The target was a bacterial DUF3575 domain-containing protein.

Target sequence: MKRLWLILFVVPIFAQDINKHNISLGMFDDKTGLSFVGYTYNIRQTEMDEFFIGAGTMIVGFTGSAGWKHYYKKSRLSFYSVLSGQGVAHMGFAGFMPTISFSLEYNLSKRTQVKIGGMGLMLLGGTSGEDGGDTGVLPFVGLDFRF

Starting minibinder sequence: GLSPEERRNIAIAISFLMQLMHYQMEYLNAFGAGDKKRAAEANRKFFDLFTPENISAYLGMLATIARAGVEADKAADGDIDVDKLSDEEFLRLR

The two are predicted to dock like this:
Amino acid sequence: MKRLWLILFVVPIFAQDINKHNISLGMFDDKTGLSFVGYTYNIRQTEMDEFFIGAGTMIVGFTGSAGWKHYYKKSRLSFYSVLSGQGVAHMGFAGFMPTISFSLEYNLSKRTQVKIGGMGLMLLGGTSGEDGGDTGVLPFVGLDFRF
Amino acid sequence: GLSPEERRNIAIAISFLMQLMHYQMEYLNAFGAGDKKRAAEANRKFFDLFTPENISAYLGMLATIARAGVEADKAADGDIDVDKLSDEEFLRLR
């Protein structure tokens, strides 16, 4: 019974006709973290919420991510947060990096947005050390192209 | 048509990215050789490349790409003046 209810709940979400793909270009990214170029796919999208998976790269390093984007204000100028879990792989470093961010987003056109914000990151595990998570705050600025 | 300023920003931004790749590769070579001192120096040089000039040129390149994206939307969907849309109309468009 509960499995059938979950299936019925999920099917209408995937039937929504809205832009689900995103390419990001920037000095880092809220959804793919330490990356200059990223791609995300919205596995679920409602009026104010986006649930995504994604991948990004900063030339020699890679990020895989999954997370939740929540709009507090959604208009031509939007304000939102992102909560994500990110797997980071660099040729001398790998780990898990939970991330929270806040962003202002301006819609330049239907499919092109510019964003600026800040993100808090914590590095857990991997080769970074035995002391547990290092934390940091990183500004970002970038473009999103939805399609 | 790119302006001379746009071409300059792109050239500097590409040089910046190529230098970032160079020091990332140097880091990996030093790390693989067990040379912690060289690895730390390569890592420091990598982050030293984030100068105001390089960041500004990279942001300039992003602005050029953003203009191209807006022009592509205009070509695909016609002129839509998003500045005159209500929030509800904009959300339906998006």

All structures and binding outcomes described here came from computation rather than experiment.

The first mutant of the binder was F47→W + R94→Q. F47, in helix 2, had no stable contact. The C-terminal R94 engaged target Y71, E105 and N107, but lay near the target's positively charged K69 and R146. Predicted affinity rose, and this mutant became the parent, the best design so far and the base for further substitutions. W47 only grazed target F28, while Q94 hydrogen-bonded to target N107. Relief of charge repulsion may have outweighed the lost salt bridge to E105, though neither substitution was tested alone.

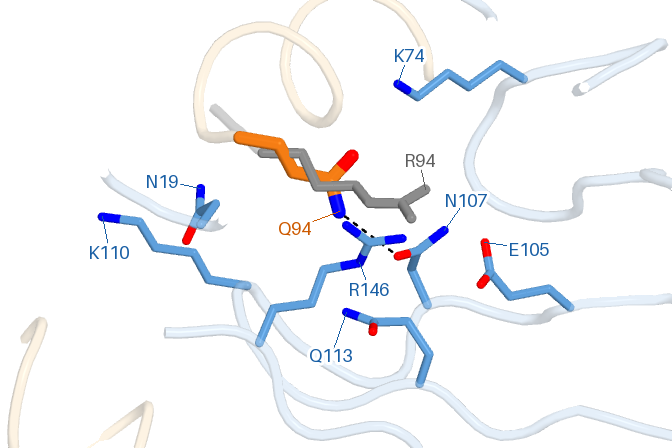
R94→Q, with the old side chain in gray, the new one in orange, and target residues including E105, N107 and R146 in blue. Each close-up shows one of several predicted models, with close polar atoms joined by dashes; the discussion ignores those that don't recur across predictions.

In D73→E + E89→D, the helix 3 residue D73 had been hydrogen-bonded to target S109, R111 and T112, while E89 in helix 4 had no regular partner. Predicted affinity held level, so the parent was kept. E73 lost the salt bridge to target R111 but formed similar hydrogen bonds, which suggested that this polar patch could accommodate a longer acid.

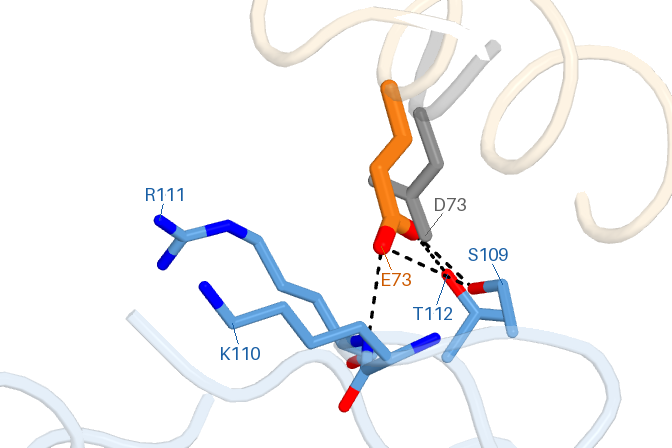
D73→E beside target S109, K110, R111 and T112.

S3→T + L93→R altered both ends of the binder, where S3 made no lasting contact and L93 brushed target K110. Predicted affinity was essentially unchanged, and neither substitution was retained. T3 and R93 were as peripheral as the residues they replaced, probably leaving little to gain or lose.

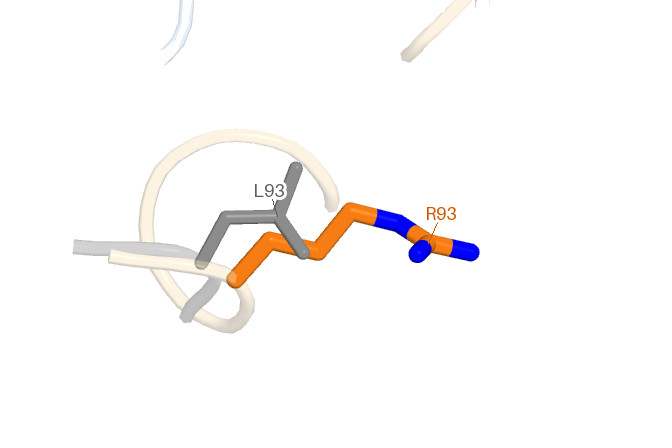
L93→R, with no target residue near enough to draw.

V82→R + F90→S replaced a loop valine that lay against target R76 and a helix 4 phenylalanine that covered target R76, N107 and S109. Predicted affinity fell, and the parent stood. Neither new residue held on to the target, the binder shifted, and its D83 lost a salt bridge to target R76. Placing a positive charge near that arginine, removing the aromatic ring, or both could have been responsible.

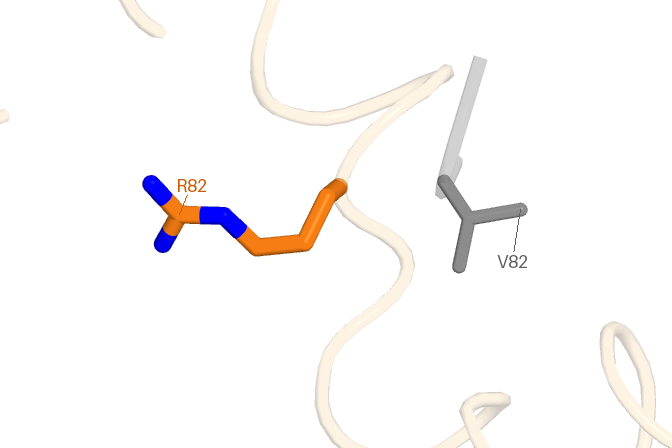
V82→R, with the parent overlaid on the mutant's pose and no target residue within drawing range.

D73→P + D83→S changed the aspartate bonded to target S109, R111 and T112, along with the loop aspartate paired with target R76. Predicted affinity fell sharply, and the mutant was dropped. P73 had no stable contact, S83 made backbone hydrogen bonds with target R76 and Y106, and the binder moved, losing packing on target M27, S109 and F145. Proline lacks the amide hydrogen a helix needs and may have distorted helix 3, although the missing D83 salt bridge could also have contributed.

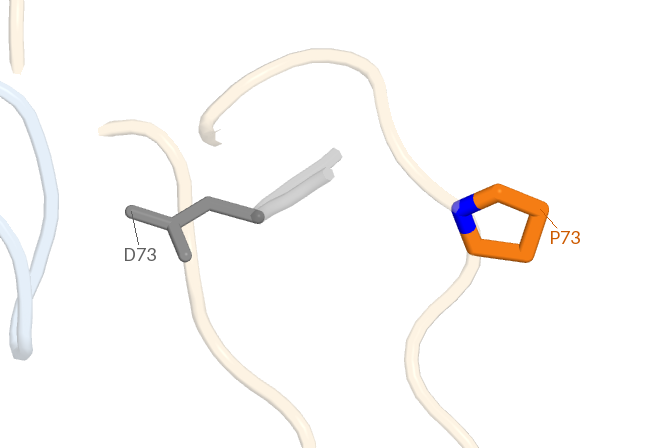
D73→P, with the parent superimposed on the new pose and no target residue close enough to show.

Next came M21→G + V82→F. M21, in helix 1, had rested on target I59, and V82 on target R76. With this pair predicted affinity rose, giving a new parent. F82 kept the backbone hydrogen bond to target R76 and extended its packing to target S109 and K110. G21 only skimmed the surface, but the binder repositioned, bringing its L20 onto target M27 and its Q24 onto target L34 and M58. The ring's reach plausibly helped, and removing the methionine may have let helix 1 settle differently.

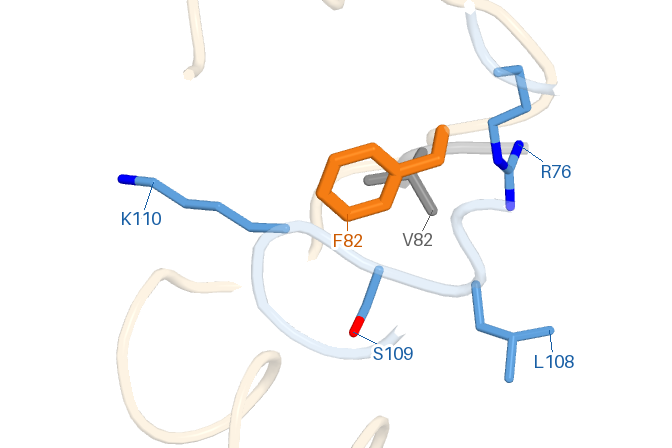
V82→F with target R76, L108, S109 and K110.

F31→T + L62→K involved two hydrophobic residues: F31 in helix 1 lay on target F93, L123 and G132 through D134, and L62 in helix 3 on target V141 and L143. A steep fall in predicted affinity left the parent in place. T31 made no persistent contact, while K62 met target G26 and hydrogen-bonded to the backbone of target V141. The likely costs were lost aromatic packing and a charge placed against nonpolar strands, in unknown proportions.

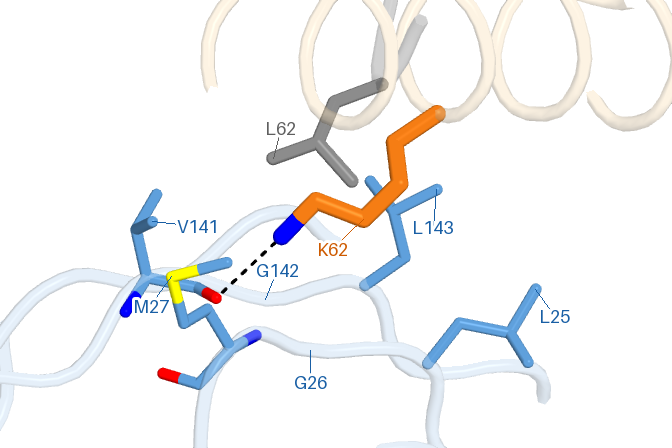
L62→K among target residues including G26, V141 and L143.

In G34→L + D77→E, the loop glycine had lightly touched target E130, and D77 in helix 3 had formed a salt bridge with target R111. Predicted affinity hardly moved, and the pair was set aside. L34 leaned on target D131, and E77 paired with target K110 instead. Trading one salt bridge for another was probably neutral, and leucine had little to gain from an acidic neighbor.

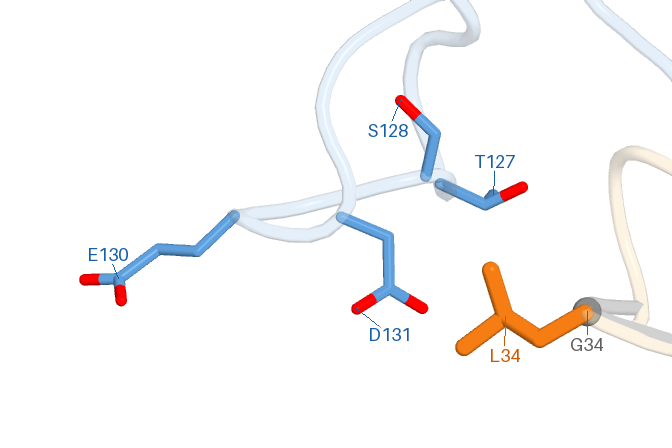
G34→L near target T127, S128, E130 and D131.

Both substitutions of Y58→L + A76→I lay in helix 3. Y58 had packed against target G26 and M27 and hydrogen-bonded to the target backbone at M27 and V141, while A76 just reached target R111. Predicted affinity rose, and both were carried forward. L58 kept the M27 contact, I76 packed along R111, and binder F46 gained target L138. The tyrosine's hydrogen bonds were apparently dispensable, and better nonpolar fit at either site could explain the gain.

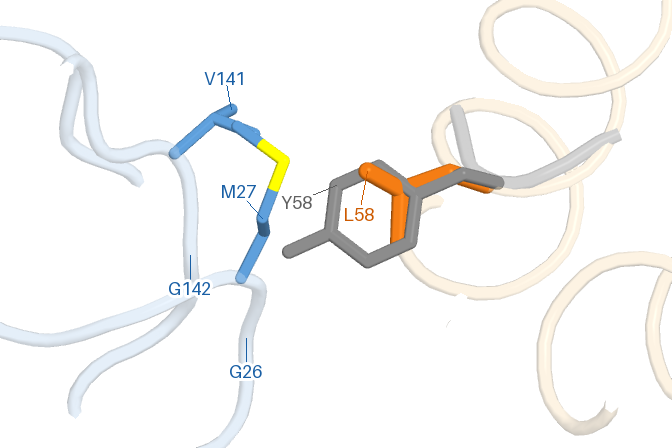
Y58→L with target G26, M27, V141 and G142.

F46→Q + F50→W exchanged a helix 2 ring that sat on target F28 and L138 and a loop ring that sat on target M27. Predicted affinity fell far below that of the parent, which was retained. Both new side chains lay against target P139 in a shifted pose, and helix 1 lost the contacts of its F16 with target M27 and its L17 with target M27 and F36. The polar glutamine, the bulkier tryptophan or both probably upset a shared hydrophobic cluster.

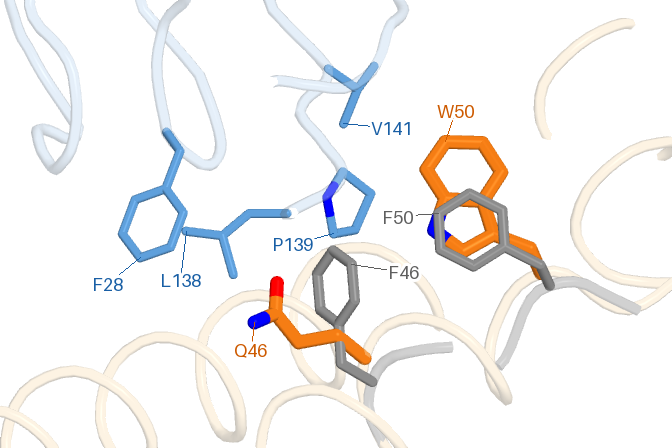
F46→Q + F50→W with target F28, L138, P139 and V141, the parent overlaid on the mutant's pose.

Before L62→I + L93→M, L62 spanned target V141, G142 and L143, and L93 made a backbone hydrogen bond to target K110. There was no appreciable change in predicted affinity, and the parent stayed. I62 still reached V141 and L143, while M93 only grazed K110. Unlike lysine, isoleucine preserved the nonpolar character that this strand seemed to prefer.

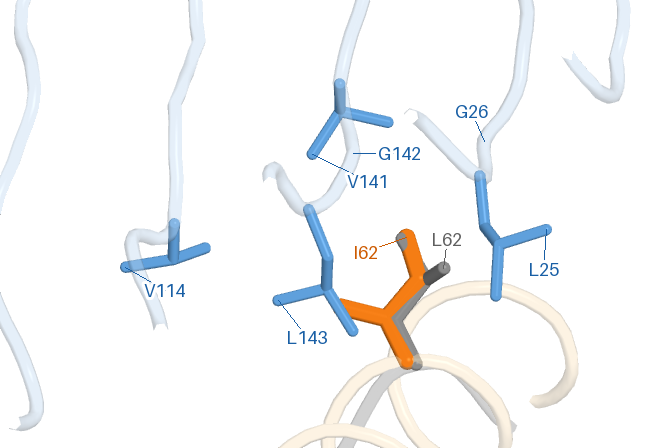
L62→I facing target residues including V141, G142 and L143.

N29→L + G69→S replaced a helix 1 asparagine touching target G92 and a helix 3 glycine whose backbone bonded to target T112. Predicted affinity stayed about even, and neither was adopted. L29 added target H90, and S69 packed against target T112 and F145. However, binder F31 lost target F93 and binder I65 lost F145, so the gains and losses may have canceled.

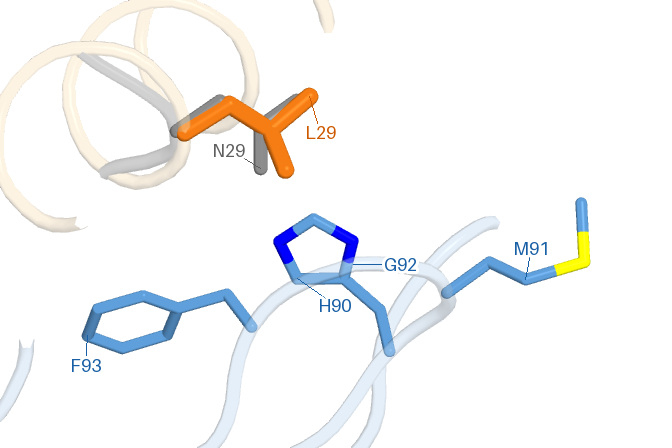
N29→L beside target H90, M91, G92 and F93.

Q24→I + M25→A changed neighbors in helix 1, of which Q24 had contacted target L34 and M58, and M25 target V60 and H90. The mutant roughly matched the parent in predicted affinity and did not replace it. I24 kept the glutamine's partners and added target F28, whereas A25 scarcely reached the surface. Extra packing at one position perhaps offset its loss at the other.

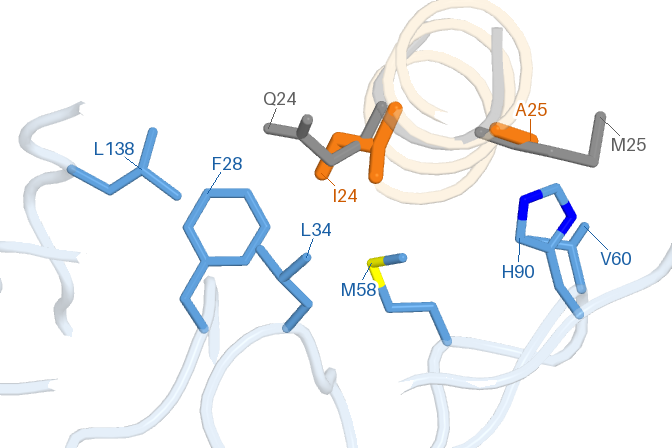
Q24→I + M25→A with target residues including F28, L34, M58, V60 and H90.

D73→Y + Q94→G replaced the aspartate bonded to target S109, R111 and T112 and a terminal glutamine by then only loosely touching target N107, K110 and R146. Predicted affinity remained steady, as did the choice of parent. Y73 lay against target R111 and F145 and hydrogen-bonded to the backbone of target R146, while G94 had no regular partner. Aromatic packing seemed able to stand in for the polar network, consistent with proline having posed a backbone problem.

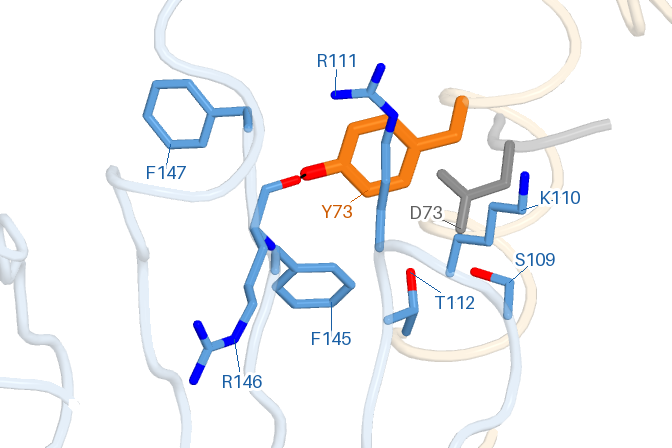
D73→Y among target residues including R111, T112, F145 and R146.

In L28→M + L93→R, the helix 1 leucine had nestled against target H90, F93 and L123, and L93 had bonded through its backbone to target K110. Predicted affinity neither rose nor fell noticeably, so the parent continued. M28 additionally reached target L34 and V88, R93 merely brushed K110, and binder F31 lost target F93. The contacts did not clearly explain why the wider reach brought no benefit.

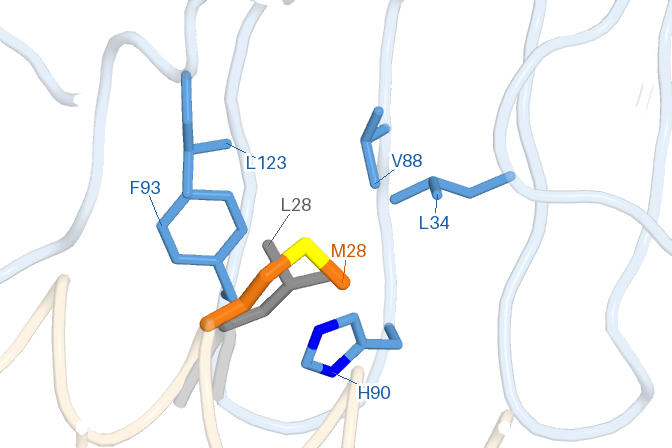
L28→M with target L34, V88, H90, F93 and L123.

F16→M + Y27→F altered two helix 1 aromatics: F16 had packed against target M27, and Y27 had hydrogen-bonded to target D134. Predicted affinity fell, and the substitutions were discarded. M16 made no lasting contact, and F27, lacking the hydroxyl, lost the hydrogen bond. Binder L17 and L20 also came off M27, and binder F46 off target L138. A loosened hydrophobic cluster and the missing polar bond were both plausible causes.

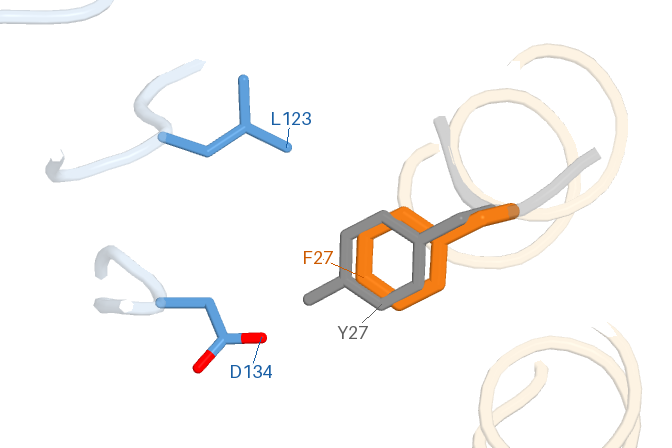
Y27→F beside target L123 and D134.

The best design overall carried F47→W + R94→Q, M21→G + V82→F and Y58→L + A76→I. Its predicted affinity was far above that of the start, and its interface was modelled with confidence.

Final sequence: GLSPEERRNIAIAISFLMQLGHYQMEYLNAFGAGDKKRAAEANRKFWDLFTPENISALLGMLATIARAGVEADKAIDGDIDFDKLSDEEFLRLQ

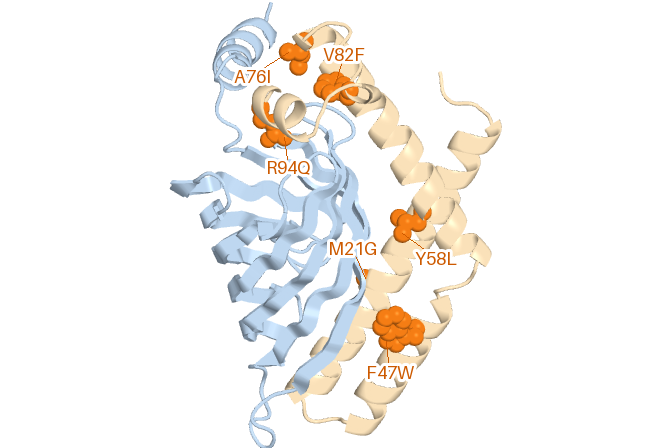
The whole final complex, with the target in pale blue, the binder in pale orange and side chains that differ from the start as orange spheres.

The predictions favored broad hydrophobic coverage of the target's strands and adjoining loops. Binder F16, L17, L20, F50 and L58 gathered around target M27, while binder F46 and W47 covered the patch formed by target F28, L138 and P139. Binder L28 and F31 lay on target F93 and L123, and binder L62, I65 and A66 on target L143. Leucine or isoleucine suited binder position 62, and leucine or methionine position 28.

Along the target's basic loops, the predictions favored large nonpolar side chains alongside acids: binder F82 and F90 around target R76, S109 and K110, binder I76 and D77 at target R111, and binder D83 paired with R76. Elsewhere, binder Y27 supplied a hydroxyl to target D134. Binder position 73 accepted aspartate, glutamate or tyrosine, and positions 3, 89 and 93 seemed to matter little.

Because substitutions came in pairs, the warnings remained inferences. In the binder, the predictions argued against proline in helix 3, positive charge at positions 62, 82 and 94, and smaller or polar replacements for F16, F31, F46 and F90. They also cast doubt on enlarging F50 and on giving up the Y27 hydrogen bond or the D83 salt bridge.